Varying a minibinder against an NlpC/P60 peptidase

The target is a putative phage cell wall peptidase of the NlpC/P60 family, from Pseudomonadota: MSARIVAEARGWIGTPYRHGTSAKGAGCDCLGLVRGVWRALEGAEPEAVPPYARHEPGAGETLRDAALRHLREIPPREAKPGDLLLFRLRPNTPARHLGLLSGPASFIHAYEGHGVVESPLGPPWQRRIVAAFALTERIG

The starting design is a 75-residue minibinder: GLSEEERDRVSEEEKREAREAFSREFRRRVAALRRRKGDRVTRRDIDRIWDELFAEALQEADDEELRILENFFFR

A model of the two together, with the target as the first chain:
């Protein structure tokens, strides 16, 4: 399952960044990438995603809560390629960024500029991981 | 602290300035790569330059710079 998730996510590389969307090759945000990979491998998304504001200051842990509704939380060190990573960019703010572990030191995610990319999981990203979720156990 | 409207206005100015500075450095690095590889520069090379530059910014950022990065790159 790990390899299928990573292969699908790699097929999204180059998809432009577009808030609130999930269309392979046309546009997605970080959640949209995860939704798209899930949809491609399962045939459906785990739940409907209502429109969400581009600016969401002070919102609670809505992304973490959504992940917990559908996935088992695991220690980040136990994550395997294909598992979901959740990042908090700033202390004392909600965790708002998602990525998919793609190798021992790499992950696939979407952010402004070049959209979906596979990035090294180096120190600036590693220290910002606050949770991981066993997507490889759920999809398949 | 600042009112919500003041934060939004300041944020947009700071976001624009950060994008311009980031874009300028990005273009400089792309130009340097093109001098070395010419027509062999790939889209993956370009994406790597962007990603490396972002990782550097993320590594060096203080809390206020992180706020600007978050607003610009992830919202």
């Amino acid at each position: 399952m790990s390899a299928r998730i990573v292969a699908e996510a790699r097929g999204w590389i180059g998809t432009p960044y577009r808030h609130g969307t999930s269309a392979k090759g046309a546009g997605c945000d970080c959640l949209g990438l995860v939704r798209g990979v899930w949809r491609a491998l399962e045939g459906a998304e785990p739940e409907a995603v209502p429109p969400y504001a581009r600016h969401e200051p002070g919102a609670g842990e809505t992304l973490r809560d959504a992940a917990l509704r559908h996935l088992r939380e695991i220690p980040p060190r136990e994550a395997k390629p294909g598992d979901l990573l959740l990042f908090r960019l700033r202390p004392n703010t909600p965790a708002r960024h998602l990525g998919l572990l793609s190798g021992p030191a790499s992950f696939i995610h979407a952010y402004e500029g070049h959209g979906v990319v596979e990035s090294p999981l180096g120190p600036p990203w590693q220290r910002r991981i606050v949770a991981a979720f066993a997507l490889t156990e759920r999809i398949g | 602290g600042l009112s919500e409207e003041e934060r939004d206005r300041v944020s947009e100015e700071e976001k624009r300035e950060a994008r311009e500075a980031f874009s300028r450095e990005f273009r400089r690095r792309v130009a340097a790569l093109r001098r070395r590889k010419g027509d062999r520069v790939t889209r993956r090379d370009i994406d790597r330059i962007w990603d490396e530059l972002f990782a550097e910014a993320l590594q060096e950022a203080d809390d206020e710079e992180l706020r600007i990065l978050e607003n610009f790159f992830f919202r």

The target site combines a hydrophobic patch (L89, Y111, P124, W125) with polar H114 and S119 and several arginines (R90, R96, R127, R128). The binder meets it with its third and fourth helices and its tail. All structures and changes in binding are computed predictions, unconfirmed by measurement. Each mutant is made from the running best, initially the starting design, and compared with it.

We begin with F54K and F74I in the binder. F54, in helix 3, rests on target Y111 and W125, which the tail's F74 also touches, along with L89 and H97. Following these mutations, the target is predicted to be bound far worse. No reliable pose emerges. Removing two rings from a hydrophobic patch while adding a charge is the likely cause, though the effects cannot be separated.

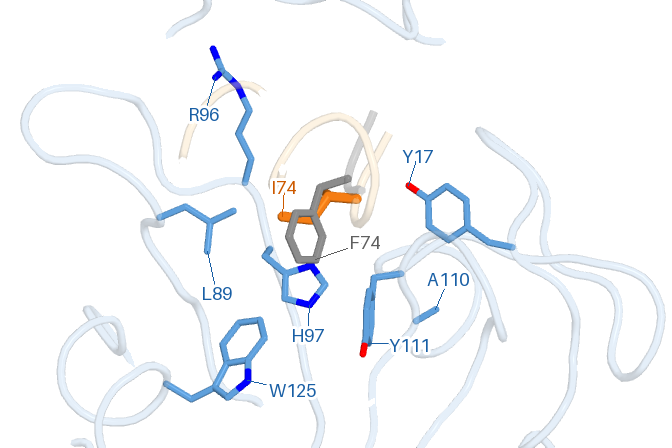
F74I on the earlier pose (old side chain gray, new orange), with target L89, H97, Y111 and W125 in blue. Each close-up shows one of several predicted models, with close polar atoms joined by dashes; only those that persist from model to model count as bonds in the text.

F54M alone replaces the ring lying against target Y111 and W125. This mutation strengthens predicted binding and joins the running best. M54 touches only Y111, while binder D47 and D51 gain contacts with target V117 and P120. A flexible, still hydrophobic side chain may let helix 3 settle more closely.

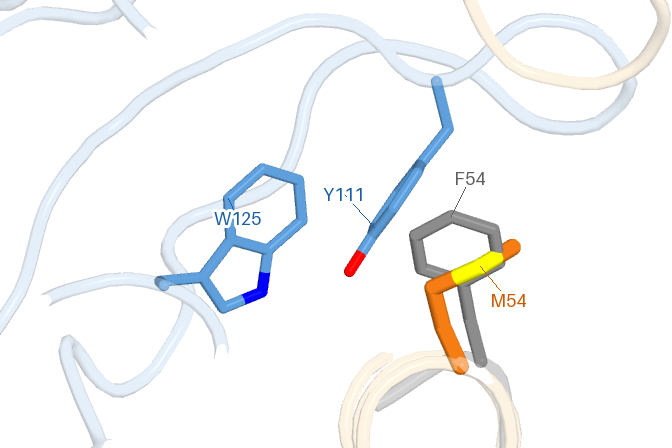
F54M with target Y111 and W125.

R75N changes the binder's terminal residue, which contacts target Y17, R54 and H55. The model registers essentially no change from the running best, so R75 stays. N75 touches only Y17, with a hydrogen bond, suggesting that the arginine's longer reach adds little.

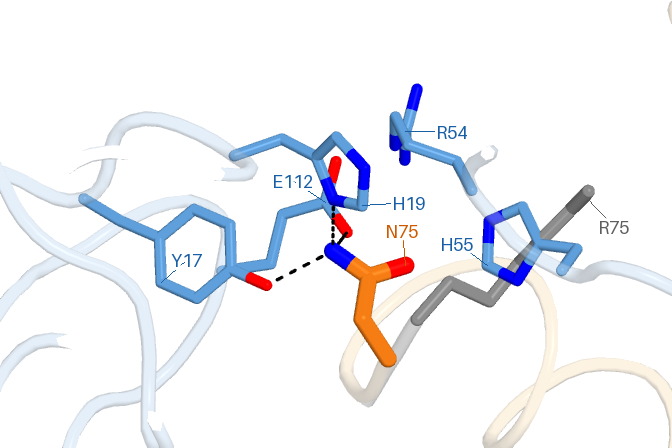
R75N with target Y17, R54 and H55.

E70V and F73I alter helix 4. E70 touches target L89 and forms a salt bridge with R96, while F73 bonds backbone to backbone with target E112. In this mutant, predicted binding is greatly diminished. The binder cannot be placed with confidence. Valine cannot form the salt bridge, and two beta-branched residues may also unsettle the helix.

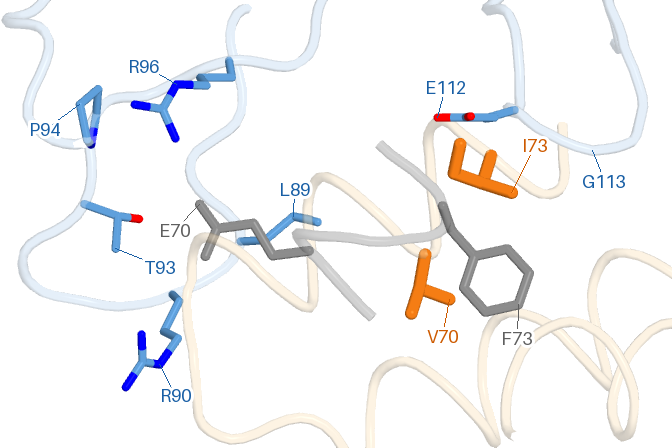
E70V and F73I on the earlier pose, with target L89, R96 and E112.

W50F and D51T change neighbors in helix 3. W50 covers target Y111, G113 and H114, and D51 hydrogen-bonds to target Y111 and S119. In silico, the pair should hardly alter affinity, and it is not kept. F50 still meets Y111 and H114, while T51 trades the hydrogen bonds for packing against V117 and S119, which may compensate.

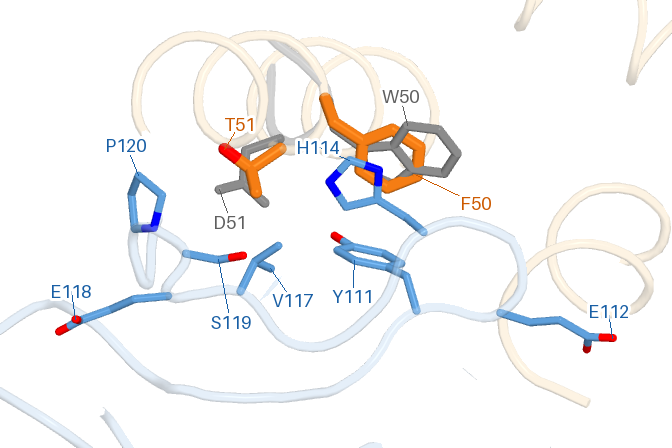
W50F and D51T with target Y111, H114, V117 and S119.

R67K and F72V fall in helix 4, where R67 lies against target R90 and F72 grazes target E112. With both in place, the target is expected to be bound better, and both are carried forward. Local contacts look unchanged, but in helix 1, E5 reaches target P57 and D8 forms a salt bridge with target R90. The smaller side chains may permit this approach, though neither can be credited alone.

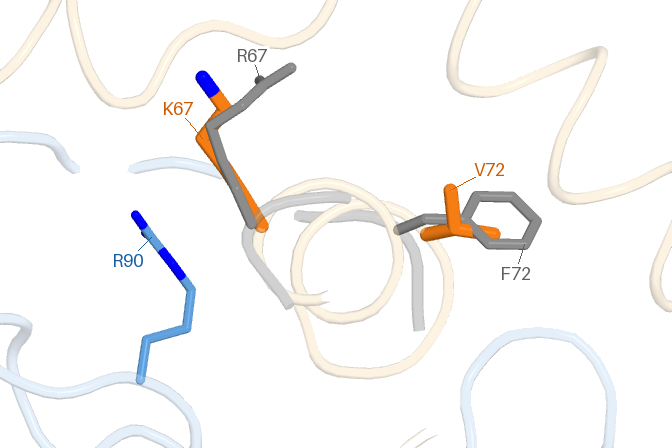
R67K and F72V with target R90.

Next come L58G in helix 3 and N71Y in helix 4. L58 nestles against target P124, W125 and R128, and N71 hydrogen-bonds to target H55. The pair sharply weakens modelled binding, leaving no dependable pose. Glycine removes a hydrophobic side chain and tends to loosen helices, while tyrosine may not fit beside H55.

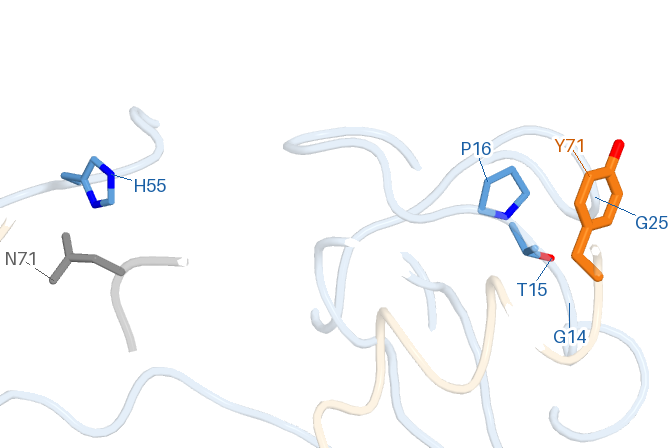
N71Y on the earlier pose, with target P16 and H55.

L66D replaces a helix 4 leucine that leans on target R90. The prediction is a large regression from the running best, with the binder's placement uncertain. An acid beside arginine may look attractive, but leucine probably packs against the arginine's hydrocarbon stem, where a charge would be costly to bury.

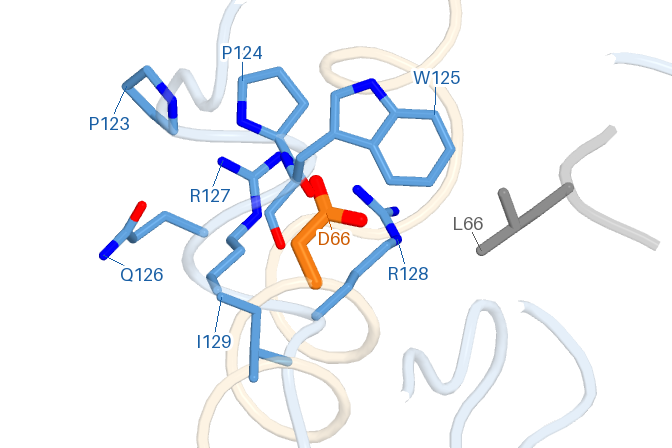
L66D on the earlier pose, with target W125, R127 and R128.

K67Q and E70L remove two charges from helix 4. K67 touches target R90, and E70 now forms salt bridges with target R90 and R96. This mutant shows greatly diminished computed binding and no trustworthy pose. Both mutants lacking E70 fare badly, which points to its charge, although each carries a second mutation.

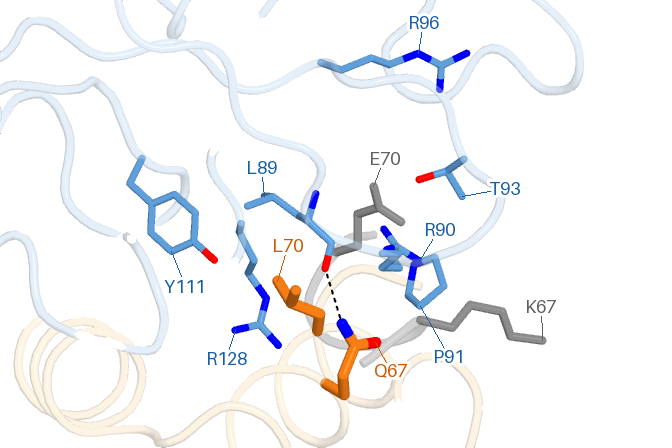
K67Q and E70L with target L89, R90 and R96.

N71Y returns, now with F74S. N71 bonds to target H55, and F74 sits among target L89, H97, Y111 and W125. In silico, these mutations should lower affinity severely. The model finds no convincing complex. Small, polar serine probably leaves the hydrophobic patch unfilled, but N71Y may share the blame.

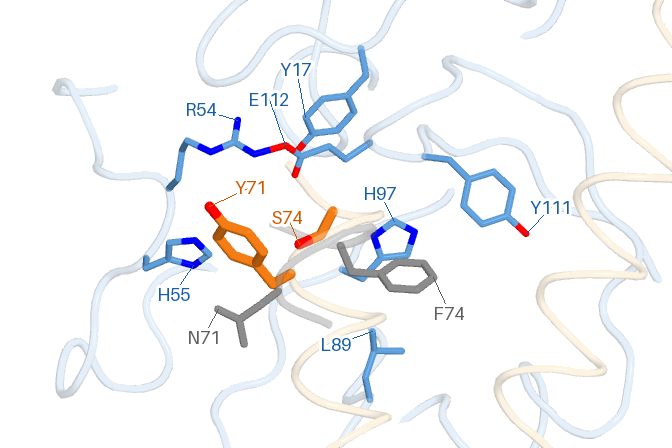
N71Y and F74S on the earlier pose, with target H55, L89, H97 and Y111.

D47E and K67R both preserve charge. D47, in helix 3, hydrogen-bonds to target H114 and touches V117, while K67 adjoins target R90. After these swaps, the target is predicted to be bound about as well, and neither is kept. E47 touches H114 without the hydrogen bond, and binder E70 loses its bridge to R90. New contacts from binder R75 to target R54 and P57 may offset these losses.

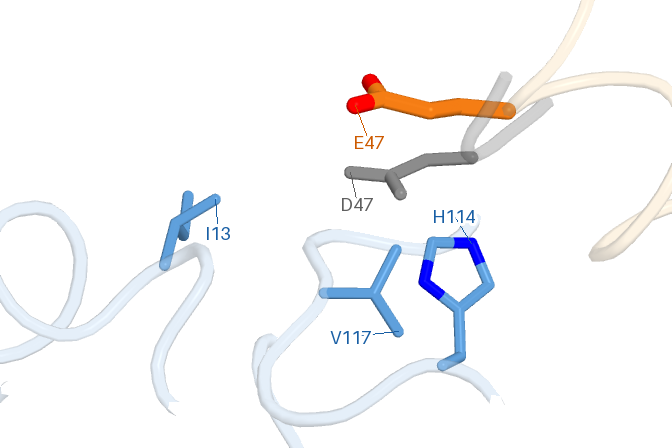
D47E with target H114 and V117.

W50Y changes the ring covering target Y111, G113 and H114. It leaves predicted binding much as it is, so W50 remains. Y50 adds a hydrogen bond to the backbone of target E112, but binder F73 and R75 lose backbone bonds to target E112 and Y17, plausibly an even trade.

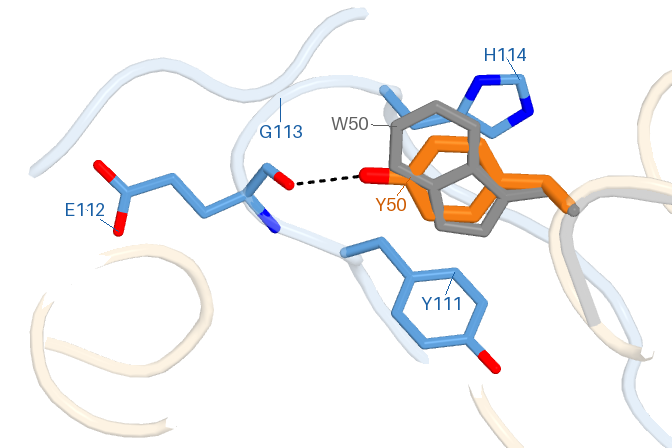
W50Y with target Y111, E112, G113 and H114.

D47E is now paired with A55W, also in helix 3. D47 contacts target H114 and V117, and A55 only brushes target P124. The computed result is a regression from the running best. Yet W55 spreads over target P120, G122, P123 and P124, so contacts alone do not explain it. Since D47E is tolerated alongside K67R, the bulky tryptophan is the likelier cause.

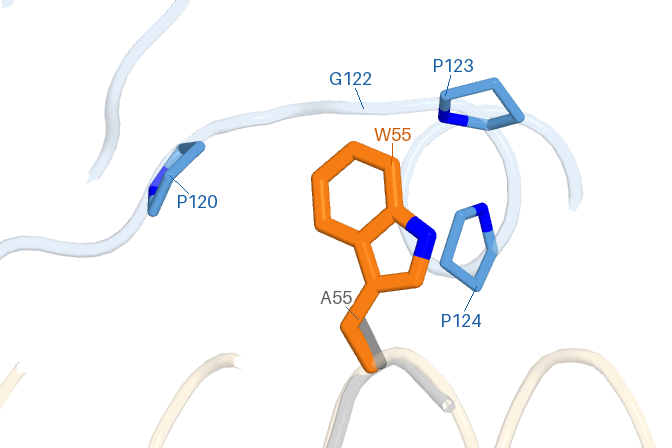
A55W with target P120, G122, P123 and P124.

R43L replaces a helix 3 arginine that scarcely reaches target I13 and G14. Predicted binding is roughly preserved in this mutant, which is not kept. L43 makes no lasting contact, suggesting a peripheral position.

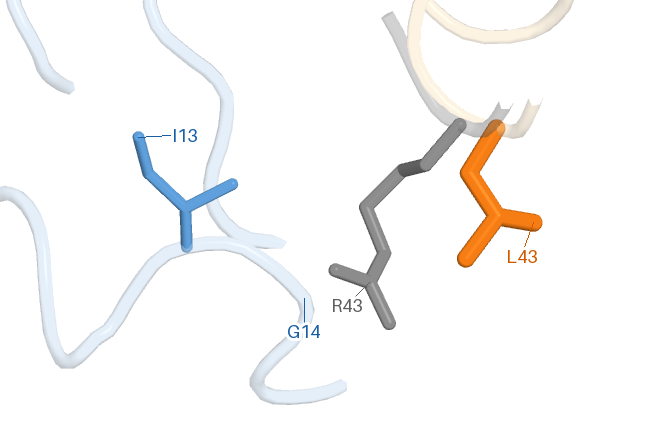
R43L with target I13 and G14.

D47A and W50Y come together next. D47 hydrogen-bonds to target H114 and touches V117, and W50 covers target Y111, G113 and H114. In silico, the pair should raise affinity, and it becomes the running best. A47 bonds to H114 through its backbone, Y50 bonds to the target E112 backbone, and binder L58 and Q59 gain hydrogen bonds to target R127. Because W50Y alone changes little, the gain seems to need D47A, perhaps in concert with the tyrosine. Small, helix-favoring alanine may help seat helix 3.

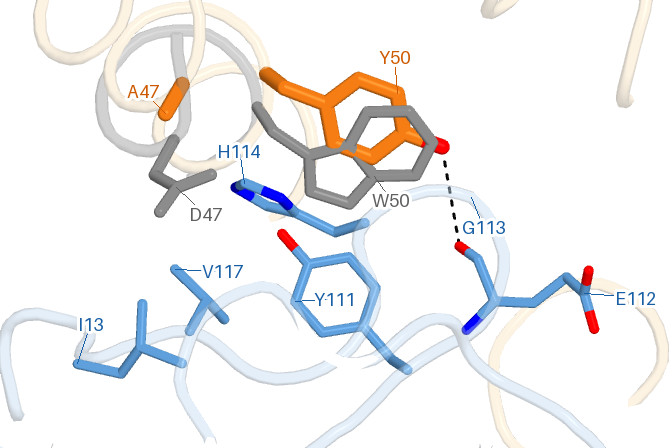
D47A and W50Y with target Y111, E112, H114 and V117.

D63W changes a helix 4 aspartate at the fringe of target R90 and P91. Following this mutation, the target is expected to be bound far worse. No credible pose results, and the faint original contacts do not explain why. Tryptophan may crowd the target loop, or aspartate may stabilize the start of its own helix.

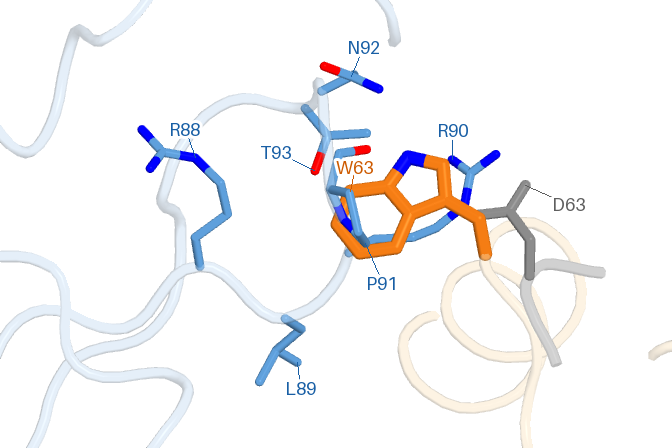
D63W on the earlier pose, with target R90, P91 and N92.

Q59A in helix 3 accompanies L66F in helix 4. Q59 touches target P124 and hydrogen-bonds to R127, while L66 leans on target R90. Together they greatly weaken predicted binding. F66 reaches target L89, R90 and R128, but A59 hardly meets the target, and binder L58 also loses its bond to R127. The lost bonds, a ring wedging the surfaces apart, or both could be responsible.

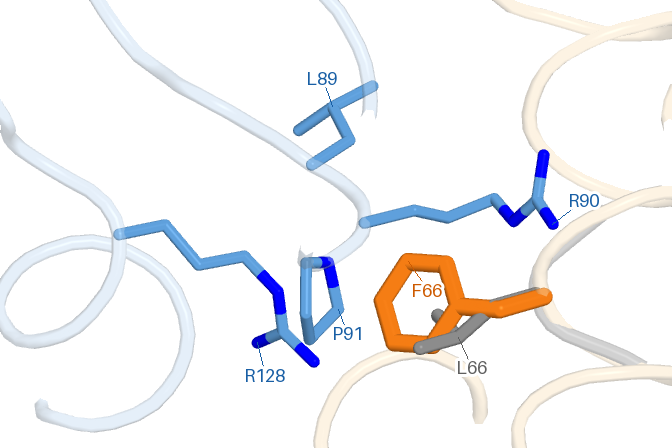
L66F with target L89, R90 and R128.

Q59K and F73Y replace the glutamine beside target P124 and R127 and the phenylalanine against target E112. The prediction shows little change from the running best, which stands. K59 keeps the P124 contact without the R127 bond, and Y73 preserves both packing and backbone bonding. The glutamine's hydrogen bond therefore looks dispensable.

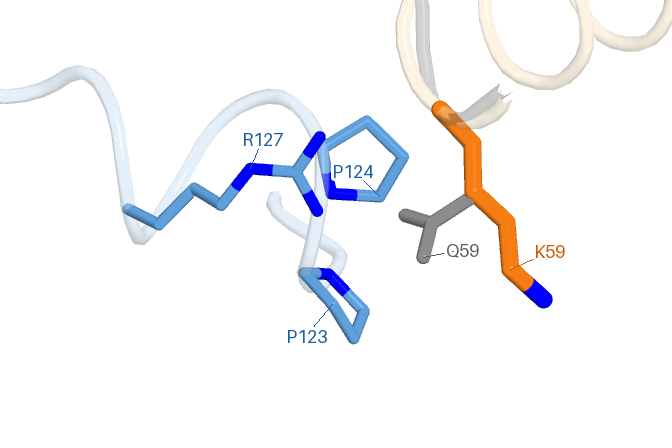
Q59K with target P123, P124 and R127.

M54W and L66Y enlarge the residues touching target Y111 and R90, respectively. For this mutant, modelled binding is greatly diminished, and no clear pose is found. Crowding at either position is plausible. Every replacement of L66 accompanies a large predicted loss, though only L66D is tested alone.

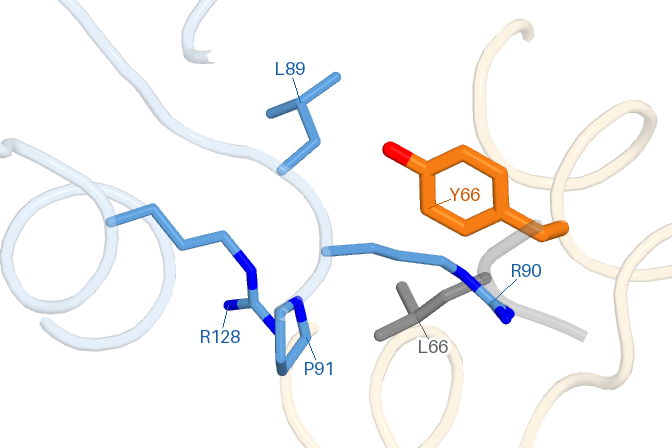
L66Y with target L89, R90 and R128.

The best design overall carries D47A, W50Y, F54M, R67K and F72V, and is predicted to bind far better than the start: GLSEEERDRVSEEEKREAREAFSREFRRRVAALRRRKGDRVTRRDIARIYDELMAEALQEADDEELKILENVFFR

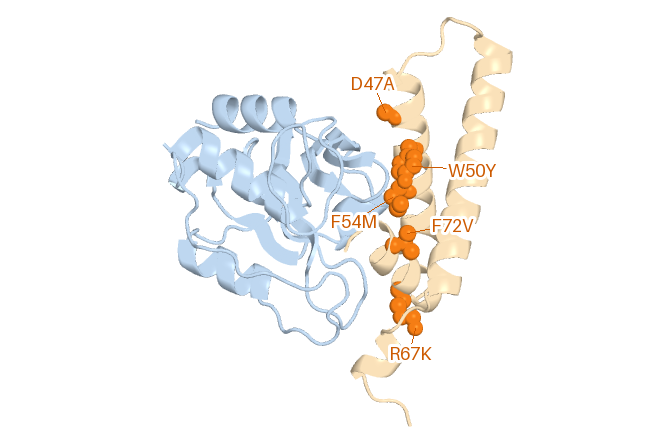
The final complex, with the target pale blue, the binder pale orange and side chains that differ from the start as orange spheres.

The predictions favor a binder that covers the target's hydrophobic patch with well-sized nonpolar side chains: methionine at 54 against target Y111, leucine at 58 against W125, and phenylalanine at 74 among L89, H97, Y111 and W125. Position 50 accepts several aromatic rings, and does best as tyrosine paired with alanine at 47. Near target R90 and R96, they favor leucine at 66 and glutamate at 70, although the glutamate's salt bridges are absent from the final model. Lysine at 67 and valine at 72 are favored as a pair, and the evidence for 58, 70 and 74 also comes only from double mutants.

Binder positions 43, 51, 59, 73 and 75 each tolerate at least one substitution. The predictions argue against an acid at 66 or tryptophan at 63 and, less directly, against bulky replacements at 54, 55, 66 or 71, a charge at 54, or stripping the side chains that cover the patch. At this site, a larger residue can touch more of the target and still belong to a design with weaker predicted binding.